# Fitting a nanobody to an archaeal triosephosphate isomerase

The starting design is a nanobody that rests all three of its CDR loops on triosephosphate isomerase, a glycolytic enzyme, from a Micrarchaeota archaeon.

Target sequence: MIVLNLKNYEETYRRIDLLVDSAREAMQTTGVRVVVVPPCTHLSRARYANKEVFAQHVSPVEPGSHTGEVLPEAVKDLRIKGSMINHSEKRCPELVKDAVKRLKKLNLESLVCAESPEECKKFARYRPSFIAIEPPELIGSGKSISSKKPKVISESLDAVHSVSTEIPLLVGAGVSTPKDVEKGLALGASGVLLASAFVKANEPLKFLQKLAKPFEKFM

Starting design: QVQLQESGGGLVQPGGSLRLSCAASGRILSLNSMGWFRQAPGKGREFVASINWTGSSTDYTDSVKGRFTISRDNAKNTMYLQMNNLKPEDTATYYCARTVLSDPDTNEGDYNHWGQGTQVTVSS

The two are predicted to dock like this:
Amino acid sequence: MIVLNLKNYEETYRRIDLLVDSAREAMQTTGVRVVVVPPCTHLSRARYANKEVFAQHVSPVEPGSHTGEVLPEAVKDLRIKGSMINHSEKRCPELVKDAVKRLKKLNLESLVCAESPEECKKFARYRPSFIAIEPPELIGSGKSISSKKPKVISESLDAVHSVSTEIPLLVGAGVSTPKDVEKGLALGASGVLLASAFVKANEPLKFLQKLAKPFEKFM
Amino acid sequence: QVQLQESGGGLVQPGGSLRLSCAASGRILSLNSMGWFRQAPGKGREFVASINWTGSSTDYTDSVKGRFTISRDNAKNTMYLQMNNLKPEDTATYYCARTVLSDPDTNEGDYNHWGQGTQVTVSS
């Protein structure tokens, strides 16, 4: 599984159609699940072109007087498949349990971001659909967790599996090459979470097709 | 390489039961939604049942509802179709397939890997 956090780069909103179409085509041509995670302003536009879309965040509030919040029921009404929760740029560890529970009640998937193996274990108790390990010191560095901190991947996997063997671990932070993906998969990860390497790629489709190649060894 | 292998087909009398299995290679395949399709002689391939990657959502064609049950065991990377109260019109080659889509779909064009098929024959 490849998860594409589009964040809010200038390229994100300027290239949105290219990015979303490239993700759809890469998924079709490689047989690897590719999920696009656009900003809330582009959820509807992304979903029009691609069936595999997550929100960047949801607030576990009920429908009502919640100006500015991203409502899980509204995400479902757009036919969005799930959401990221607790990304390092929007941490909400106190809300993770309730957000996961609400997404599950709505038959939506949850991708919970964790900064350490200890957080992976804590959040695994909430039974999210996925956990992503992203050490904060590597986020945006261009240095892969797979090359710089491979022990964090194995410790995070052990931490999650001590609670449940059914929760897939994704690896994030600095993933940009097929080798980064291959190393993560070899350590037992089920996929990757990336951002700028895709959003800023000259040829986003070719970038994804290359990034998907290592999955053939594990498919 | 993605490989899907069906088993459990055979000859059965009307009212009988069969359990089909679809073994998938590789751990990453356990993250895919899967389905069963069937093709009778001289007919197109039709949707039978689907299951999402967690097993939490299933769908069935109307003619098999209440008789067929789709399930999966992600630890074994295997999908199942329990077929009860079999009828002559259930006679077909049964194919397992996988999709990259999170939601099961009835359109065969959305499935990107296929098994070889297993024969089910319901006759006296």
């Amino acid at each position: 599984m490849i998860v594409l956090n589009l964040k809010n780069y200038e390229e994100t909103y300027r290239r949105i159609d290219l990015l979303v179409d490239s993700a759809r085509e890469a998924m079709q041509t490689t047989g690897v699940r590719v999920v696009v995670v656009p900003p809330c302003t582009h959820l509807s536009r992304a979903r029009y072109a691609n069936k595999e879309v997550f929100a960047q965040h949801v607030s576990p509030v009920e429908p009502g007087s919640h100006t500015g919040e991203v409502l899980p029921e509204a995400v479902k009404d757009l036919r969005i498949k799930g959401s990221m929760i607790n990304h390092s740029e929007k941490r909400c560890p106190e809300l993770v349990k309730d957000a996961v529970k609400r997404l599950k009640k709505l038959n939506l998937e949850s991708l919970v971001c964790a900064e350490s193996p200890e957080e992976c274990k804590k959040f695994a108790r909430y039974r999210p659909s996925f956990i992503a390990i992203e050490p904060p010191e590597l986020i945006g560095s261009g240095k892969s967790i797979s090359s710089k901190k491979p022990k964090v991947i194995s410790e995070s996997l052990d931490a999650v599996h001590s609670v449940s063997t059914e929760i897939p671990l994704l690896v994030g932070a600095g993933v940009s090459t097929p080798k980064d993906v291959e190393k993560g998969l070899a350590l037992g990860a089920s996929g990757v979470l990336l951002a700028s390497a895709f959003v800023k790629a000259n040829e986003p489709l070719k970038f994804l097709q290359k990034l998907a190649k290592p999955f053939e060894k594990f498919m | 390489q993605v490989q899907l292998q069906e088993s459990g087909g055979g000859l059965v009398q009307p009212g009988g039961s069969l359990r089909l299995s679809c073994a998938a290679s590789g751990r990453i395949l356990s993250l895919n939604s899967m389905g069963w399709f069937r093709q009778a002689p001289g007919k197109g391939r039709e949707f039978v049942a689907s299951i999402n990657w967690t097993g939490s959502s299933t769908d069935y064609t109307d003619s098999v509802k209440g008789r067929f049950t789709i399930s999966r065991d992600n630890a074994k990377n295997t999908m199942y179709l329990q077929m009860n109260n079999l009828k002559p019109e259930d006679t077909a080659t049964y194919y397992c397939a996988r999709t990259v889509l999170s939601d099961p779909d009835t359109n065969e064009g959305d499935y990107n890997h296929w098994g070889q098929g297993t024969q089910v024959t319901v006759s006296s």

Numbering runs sequentially along each chain and follows no antibody scheme. All structures and outcomes here are computed predictions, not measurements.

CDR1 lies by the target's C-terminal end. The binder's R27 hydrogen-bonds to the backbone of target G188 and A189, and its I28 rests against target S190, F215 and F218. In CDR2, W53 covers target S129, F130 and P168 and hydrogen-bonds to target E109.

CDR3 places V100 against target M27, G31 and R33, then crosses a charged patch. There the binder's S102 hydrogen-bonds to target E52, its D103 forms a salt bridge with target K81, and its D105 and D110 both pair with target K51.

Each variant makes one substitution in the template, meaning the best binder design so far.

## The polar contacts of CDR1 and CDR3

Would you keep the R27Y variant, in CDR1, or drop it?

Result: Drop it; predicted binding suffers. Arginine hydrogen-bonds to the backbone of target G188 and A189, while its own backbone pairs with that of target F218. Tyrosine loses all of this and leans on target M219. A rigid ring with one hydroxyl probably cannot replace a long side chain tipped with hydrogen-bond donors.

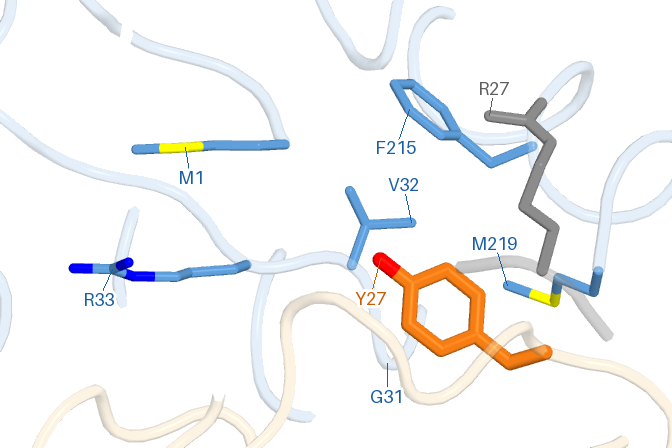
R27Y near target F215 and M219, with the old binder laid onto the new pose, the old side chain in gray, the new one in orange and target residues in blue. The close-ups each come from a single predicted structure, whose polar contacts are dashed; the description keeps to bonds found in a majority of the models.

Briefly: what does D103Y, in CDR3, do to binding?

Result: It impairs predicted binding severely. Both side chains lie against target K81, but only aspartate forms a salt bridge with it. The negative charge therefore seems to matter more than the touch.

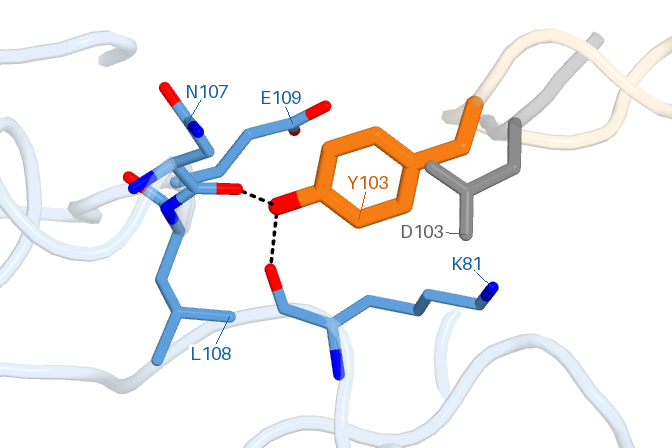
D103Y beside target K81, N107, L108 and E109.

## The middle of CDR3

Compared with the template, does the V100P variant have improved binding?

Result: Yes, predicted binding improves, and this variant becomes the template. Proline meets the same target residues as valine: M27, G31 and R33. Nearby, the binder's L101 gains contact with target M27, while its D103 stops packing against target K81. Proline restricts the backbone, so it may hold the loop in a shape that suits this surface.

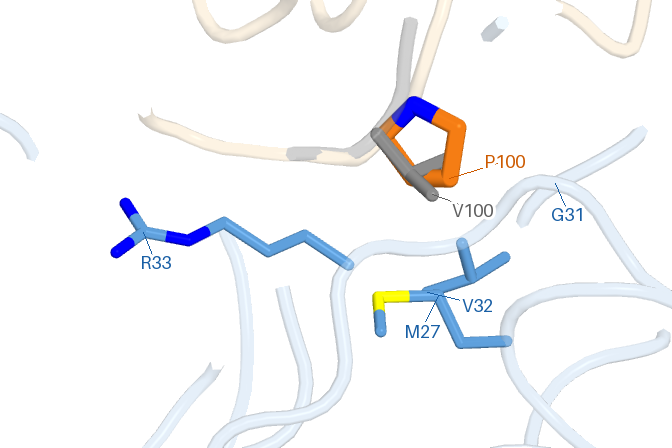
V100P against target M27, G31, V32 and R33.

Two residues along the loop, would you keep S102Q or drop it?

Result: Drop it; modelled binding suffers badly. Serine hydrogen-bonds to target E52 through both its backbone and its side chain. Glutamine retains only the backbone bond and lies against target R33. It is probably too long to put its polar group where the serine hydroxyl meets the carboxylate.

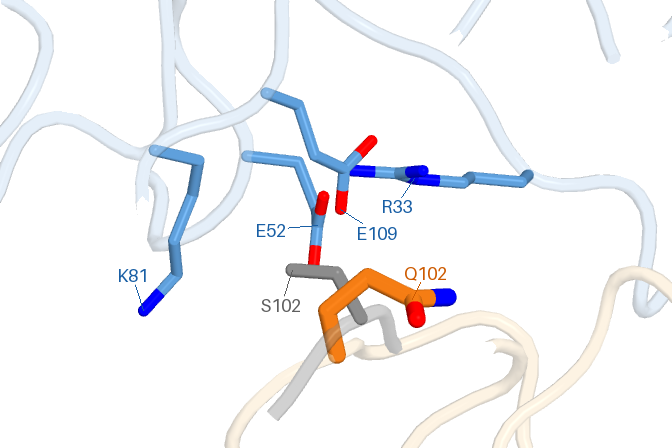
S102Q among target R33, E52, K81 and E109.

## Along CDR1 and CDR2

In short, how does I28L affect binding?

Result: It improves predicted binding and joins V100P in the template. In the outgoing template, isoleucine touches target F218 and M219, having shifted from its starting contacts. Leucine reaches target S190, F215 and F218 and preserves the backbone hydrogen bond with F218. The two side chains are the same size, so the gain likely comes from shape: leucine branches farther from the backbone and may fit the aromatic rings better.

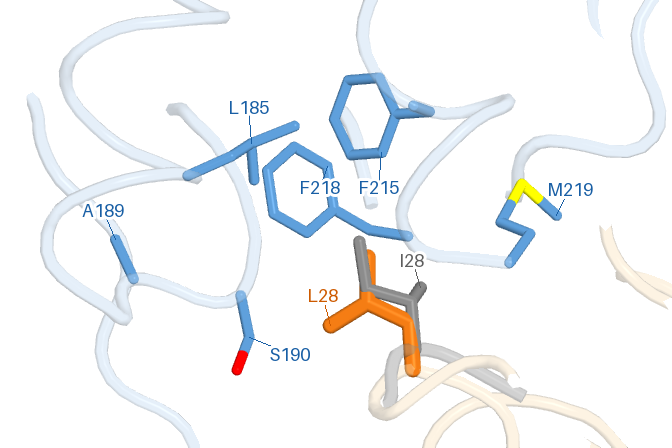
I28L among target L185, S190, F215, F218 and M219.

Does S57R, in CDR2, bind the target better than the template does?

Result: No, computed binding is on a par, and the template stays. Neither serine nor arginine makes a lasting contact with the target, so the added charge apparently finds no partner.

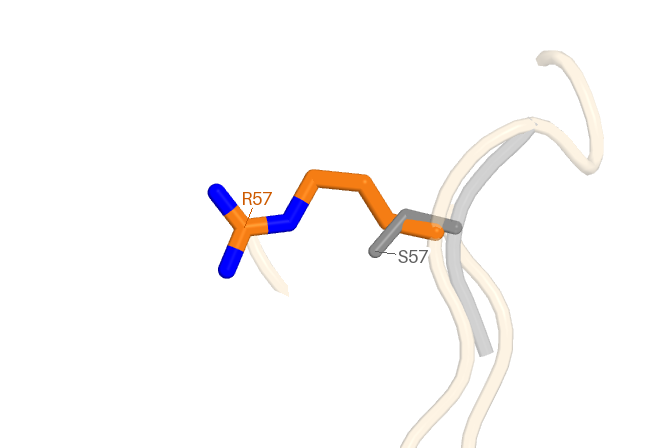
S57R, with no target residue close enough to be drawn.

## Across CDR3

Is the D105Y variant one to keep or to drop?

Result: Either way; predicted binding hardly shifts, so the template is unchanged. Tyrosine trades the salt bridge with target K51 for packing against that lysine, and the binder's W53 loses its packing against target E109. The new contact may offset the losses, or the binder's D110 may supply enough charge for the lysine. Compare D103Y: the same chemical swap has a very different cost at another salt bridge.

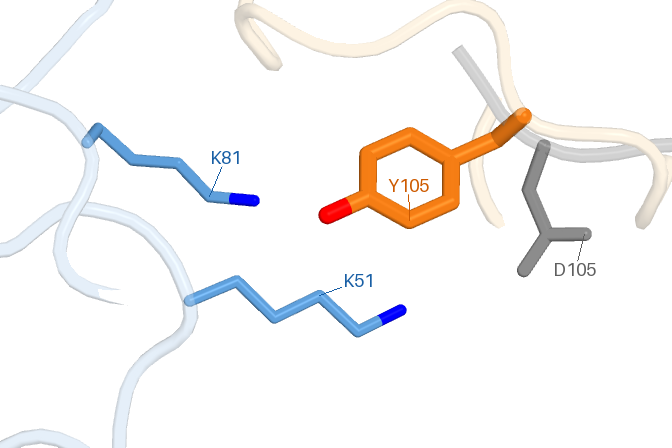
D105Y near target K51 and K81.

Briefly: P100R and binding?

Result: It sharply impairs modelled binding. Arginine touches target M27, G31 and R33, as proline does, and adds V32, so the contacts alone do not explain the drop. Possible causes are the loss of proline's stiffness and a positive charge placed beside target R33.

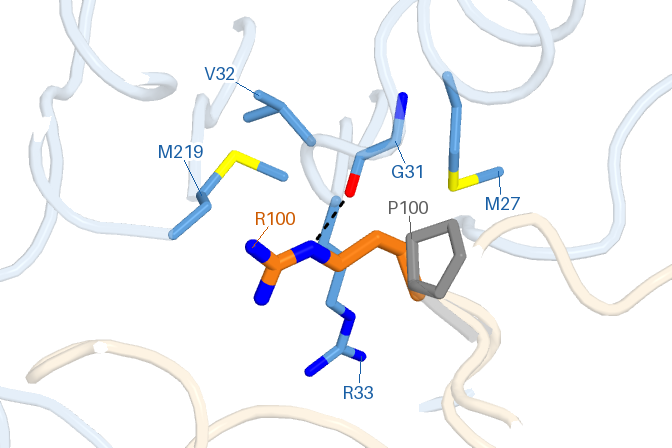
P100R with target M27, G31, V32, R33 and M219.

Set against the template, does S102I improve binding?

Result: No, predicted binding declines steeply. Isoleucine presses against target R33, E52, K81 and E109 and retains the backbone bond to E52, but its side chain cannot hydrogen-bond. Extra hydrophobic contact among charged residues appears to be poor compensation for the hydroxyl.

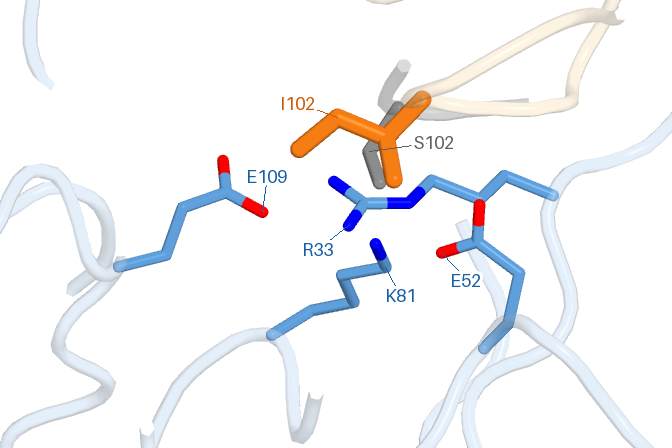
S102I among target R33, E52, K81 and E109.

Would you keep or drop N112Y, near the end of CDR3?

Result: Either way; expected binding stays about level, and the template keeps asparagine. That residue only grazes target G31, whereas tyrosine settles against it. A glycine offers a ring little surface to bury, which may be why the closer contact adds so little.

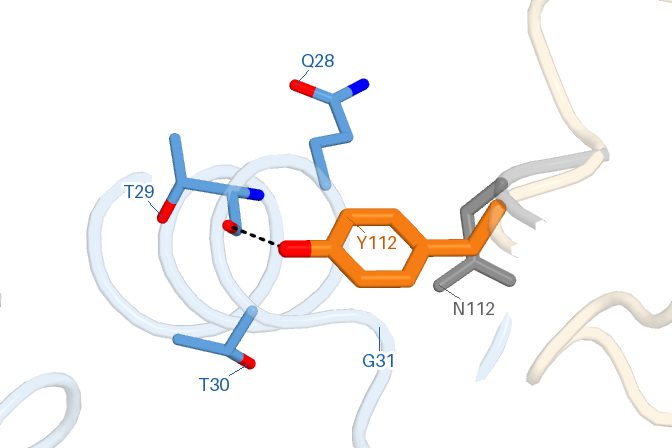
N112Y beside target Q28, T29, T30 and G31.

What does S102W do to binding?

Result: It greatly impairs predicted binding. Both hydrogen bonds to target E52 disappear, and the backbone bonds to target K81 instead. The binder's D103 gains contact with target K51, while its W53 no longer packs against target E109. The bulky ring probably rearranges the loop, and like glutamine and isoleucine it gives up serine's side-chain bond.

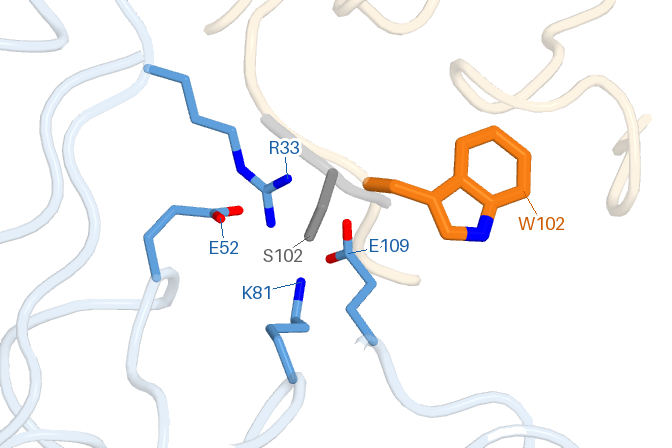
S102W among target R33, E52, K81 and E109.

## The target's C-terminus and the CDR3 patch

Compared with the template, does G26A, in CDR1, have improved binding?

Result: No, modelled binding is on a par, so glycine stays. Glycine brushes target F218 and M219, and alanine rests more fully on M219. There seems to be room for a methyl group, but little reward for it.

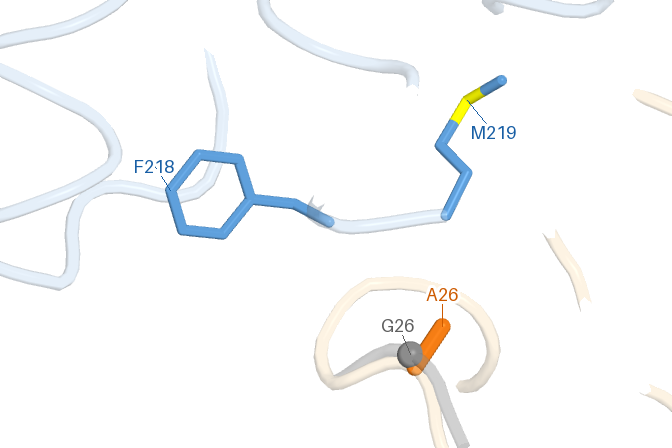
G26A next to target F218 and M219.

Back in CDR3, would you keep the D105E variant or drop it?

Result: Keep it; predicted binding improves, and D105E enters the template alongside V100P and I28L. Glutamate preserves the salt bridge with target K51, and its extra methylene may let the charges meet more comfortably. Elsewhere, the binder's framework residue S25 gains a hydrogen bond to the backbone of target M219. The contacts do not show which change accounts for the gain.

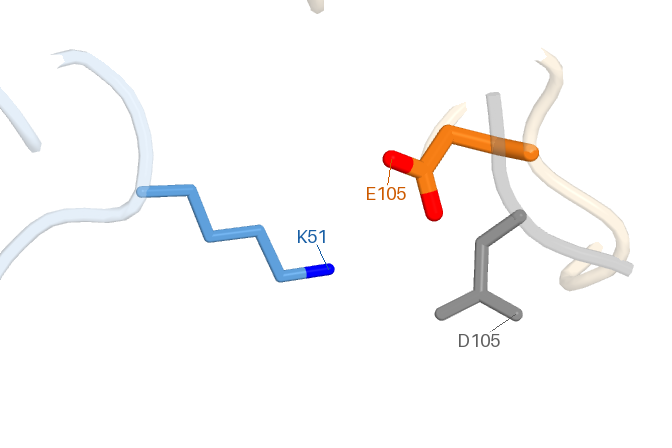
D105E beside target K51.

Briefly: how does P100N affect binding?

Result: It impairs computed binding heavily. Asparagine retains contact with target M27, G31, V32 and R33 and even adds hydrogen bonds to the backbone of M27, G31 and V32. Meanwhile, the binder's S25 loses its bond to target M219. The new bonds may not repay the cost of stripping water from an amide and freeing the loop from proline's constraint.

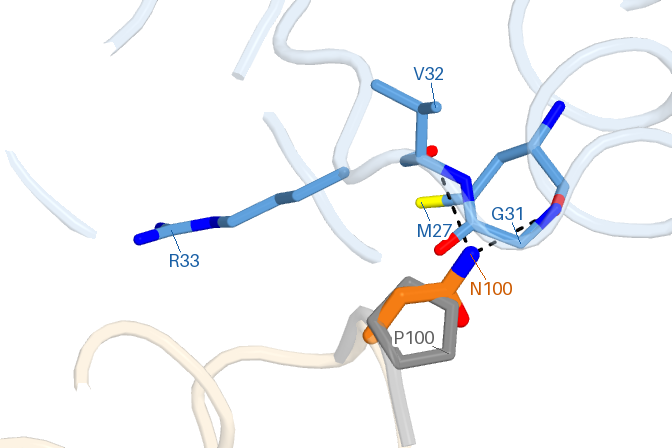
P100N against target M27, G31, V32 and R33.

Does the G26F variant bind better than the template?

Result: No, predicted binding declines. Phenylalanine lies on target M219, but the binder's S25 loses its hydrogen bond to that residue and its L29 loses contact with it too. Since alanine is tolerated here, the likely trouble is a large ring displacing its neighbours.

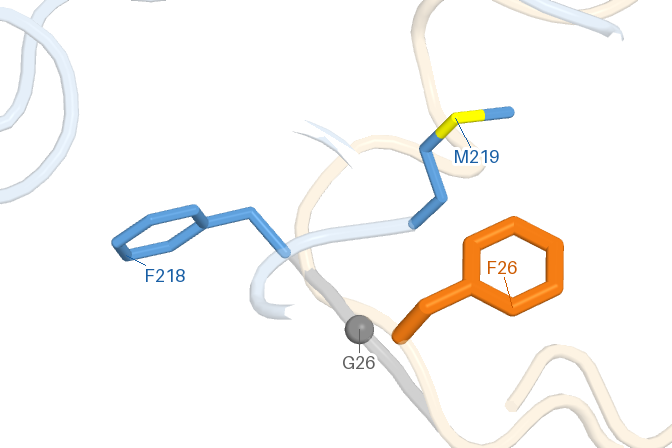
G26F next to target F218 and M219.

One position along, would you keep R27W or drop it?

Result: Drop it; modelled binding suffers greatly. In this template, arginine hydrogen-bonds to the backbone of target L185, G188 and A189 and pairs backbone to backbone with target F218. Tryptophan exchanges these for packing and a backbone bond at target M219. The binder's V2 and S25 also let go of M219, and its L28 leaves target S190. As with tyrosine, removing arginine seems to take away the anchor of CDR1.

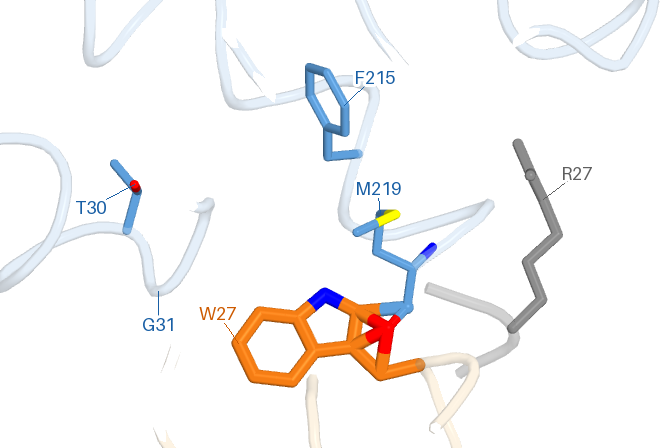
R27W near target T30, G31, F215 and M219, with the old binder laid onto the new pose.

In short, what does P100D do to binding?

Result: It impairs predicted binding severely, and the template stands. The variant cannot be placed reliably on the target, so its contacts are unknown and any explanation is tentative. A charged, more flexible residue may be ill suited to proline's seat against target M27, G31, V32 and R33.

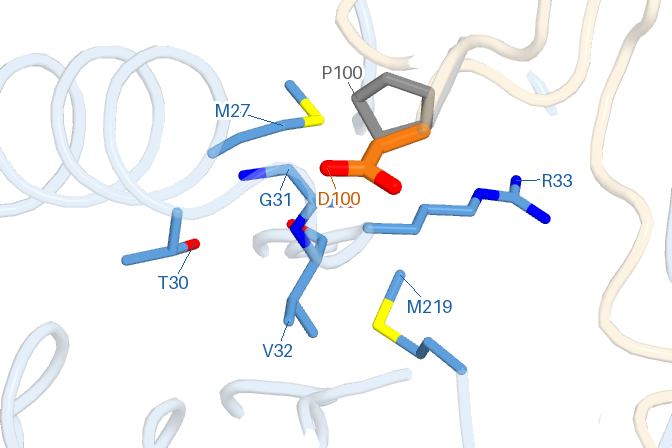
P100D near target M27, G31, V32 and R33, with the variant laid onto the earlier design's pose.

## The whole interface

The best design carries I28L, V100P and D105E. Its predicted binding is far better than that of the starting design, and its interface is modelled with confidence.

Final design: QVQLQESGGGLVQPGGSLRLSCAASGRLLSLNSMGWFRQAPGKGREFVASINWTGSSTDYTDSVKGRFTISRDNAKNTMYLQMNNLKPEDTATYYCARTPLSDPETNEGDYNHWGQGTQVTVSS

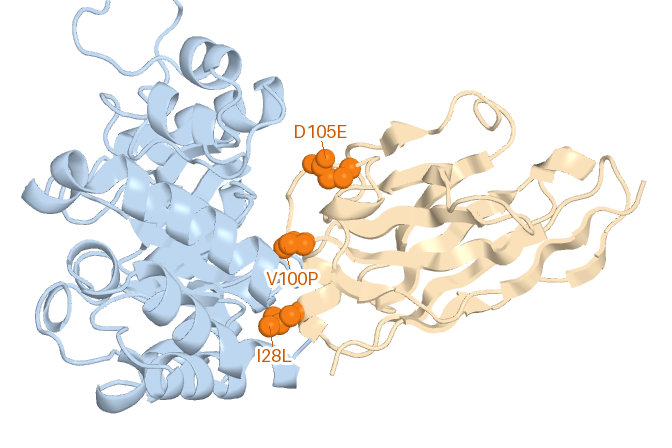
The whole final complex, with the target in pale blue, the binder in pale orange and the side chains changed by I28L, V100P and D105E as orange spheres.

In CDR1, the predictions favor arginine at 27, donating hydrogen bonds to the backbone of target L185, G188 and A189, and leucine at 28, fitted against target F215 and F218. Binder position 26 does best when small. The binder's L31 and W53 cover the area around target P168, and its R98, L101 and D110 also contact the target, though no variant tests these residues.

In CDR3, the predictions favor proline at 100, serine at 102 with its hydroxyl bonded to target E52, and a negative charge at 103 facing target K81. Binder position 105 is more forgiving, but glutamate is the best partner tried there for target K51. Arginine at binder position 57 and tyrosine at 112 make little difference.

The predictions argue against aromatic rings at binder positions 26, 27 and 103, larger side chains at 102, and charged or polar ones at 100. Added contacts alone are a poor guide on this target, where the modelled gains come from modest changes in shape, stiffness or reach that preserve the existing hydrogen bonds and charge pairs.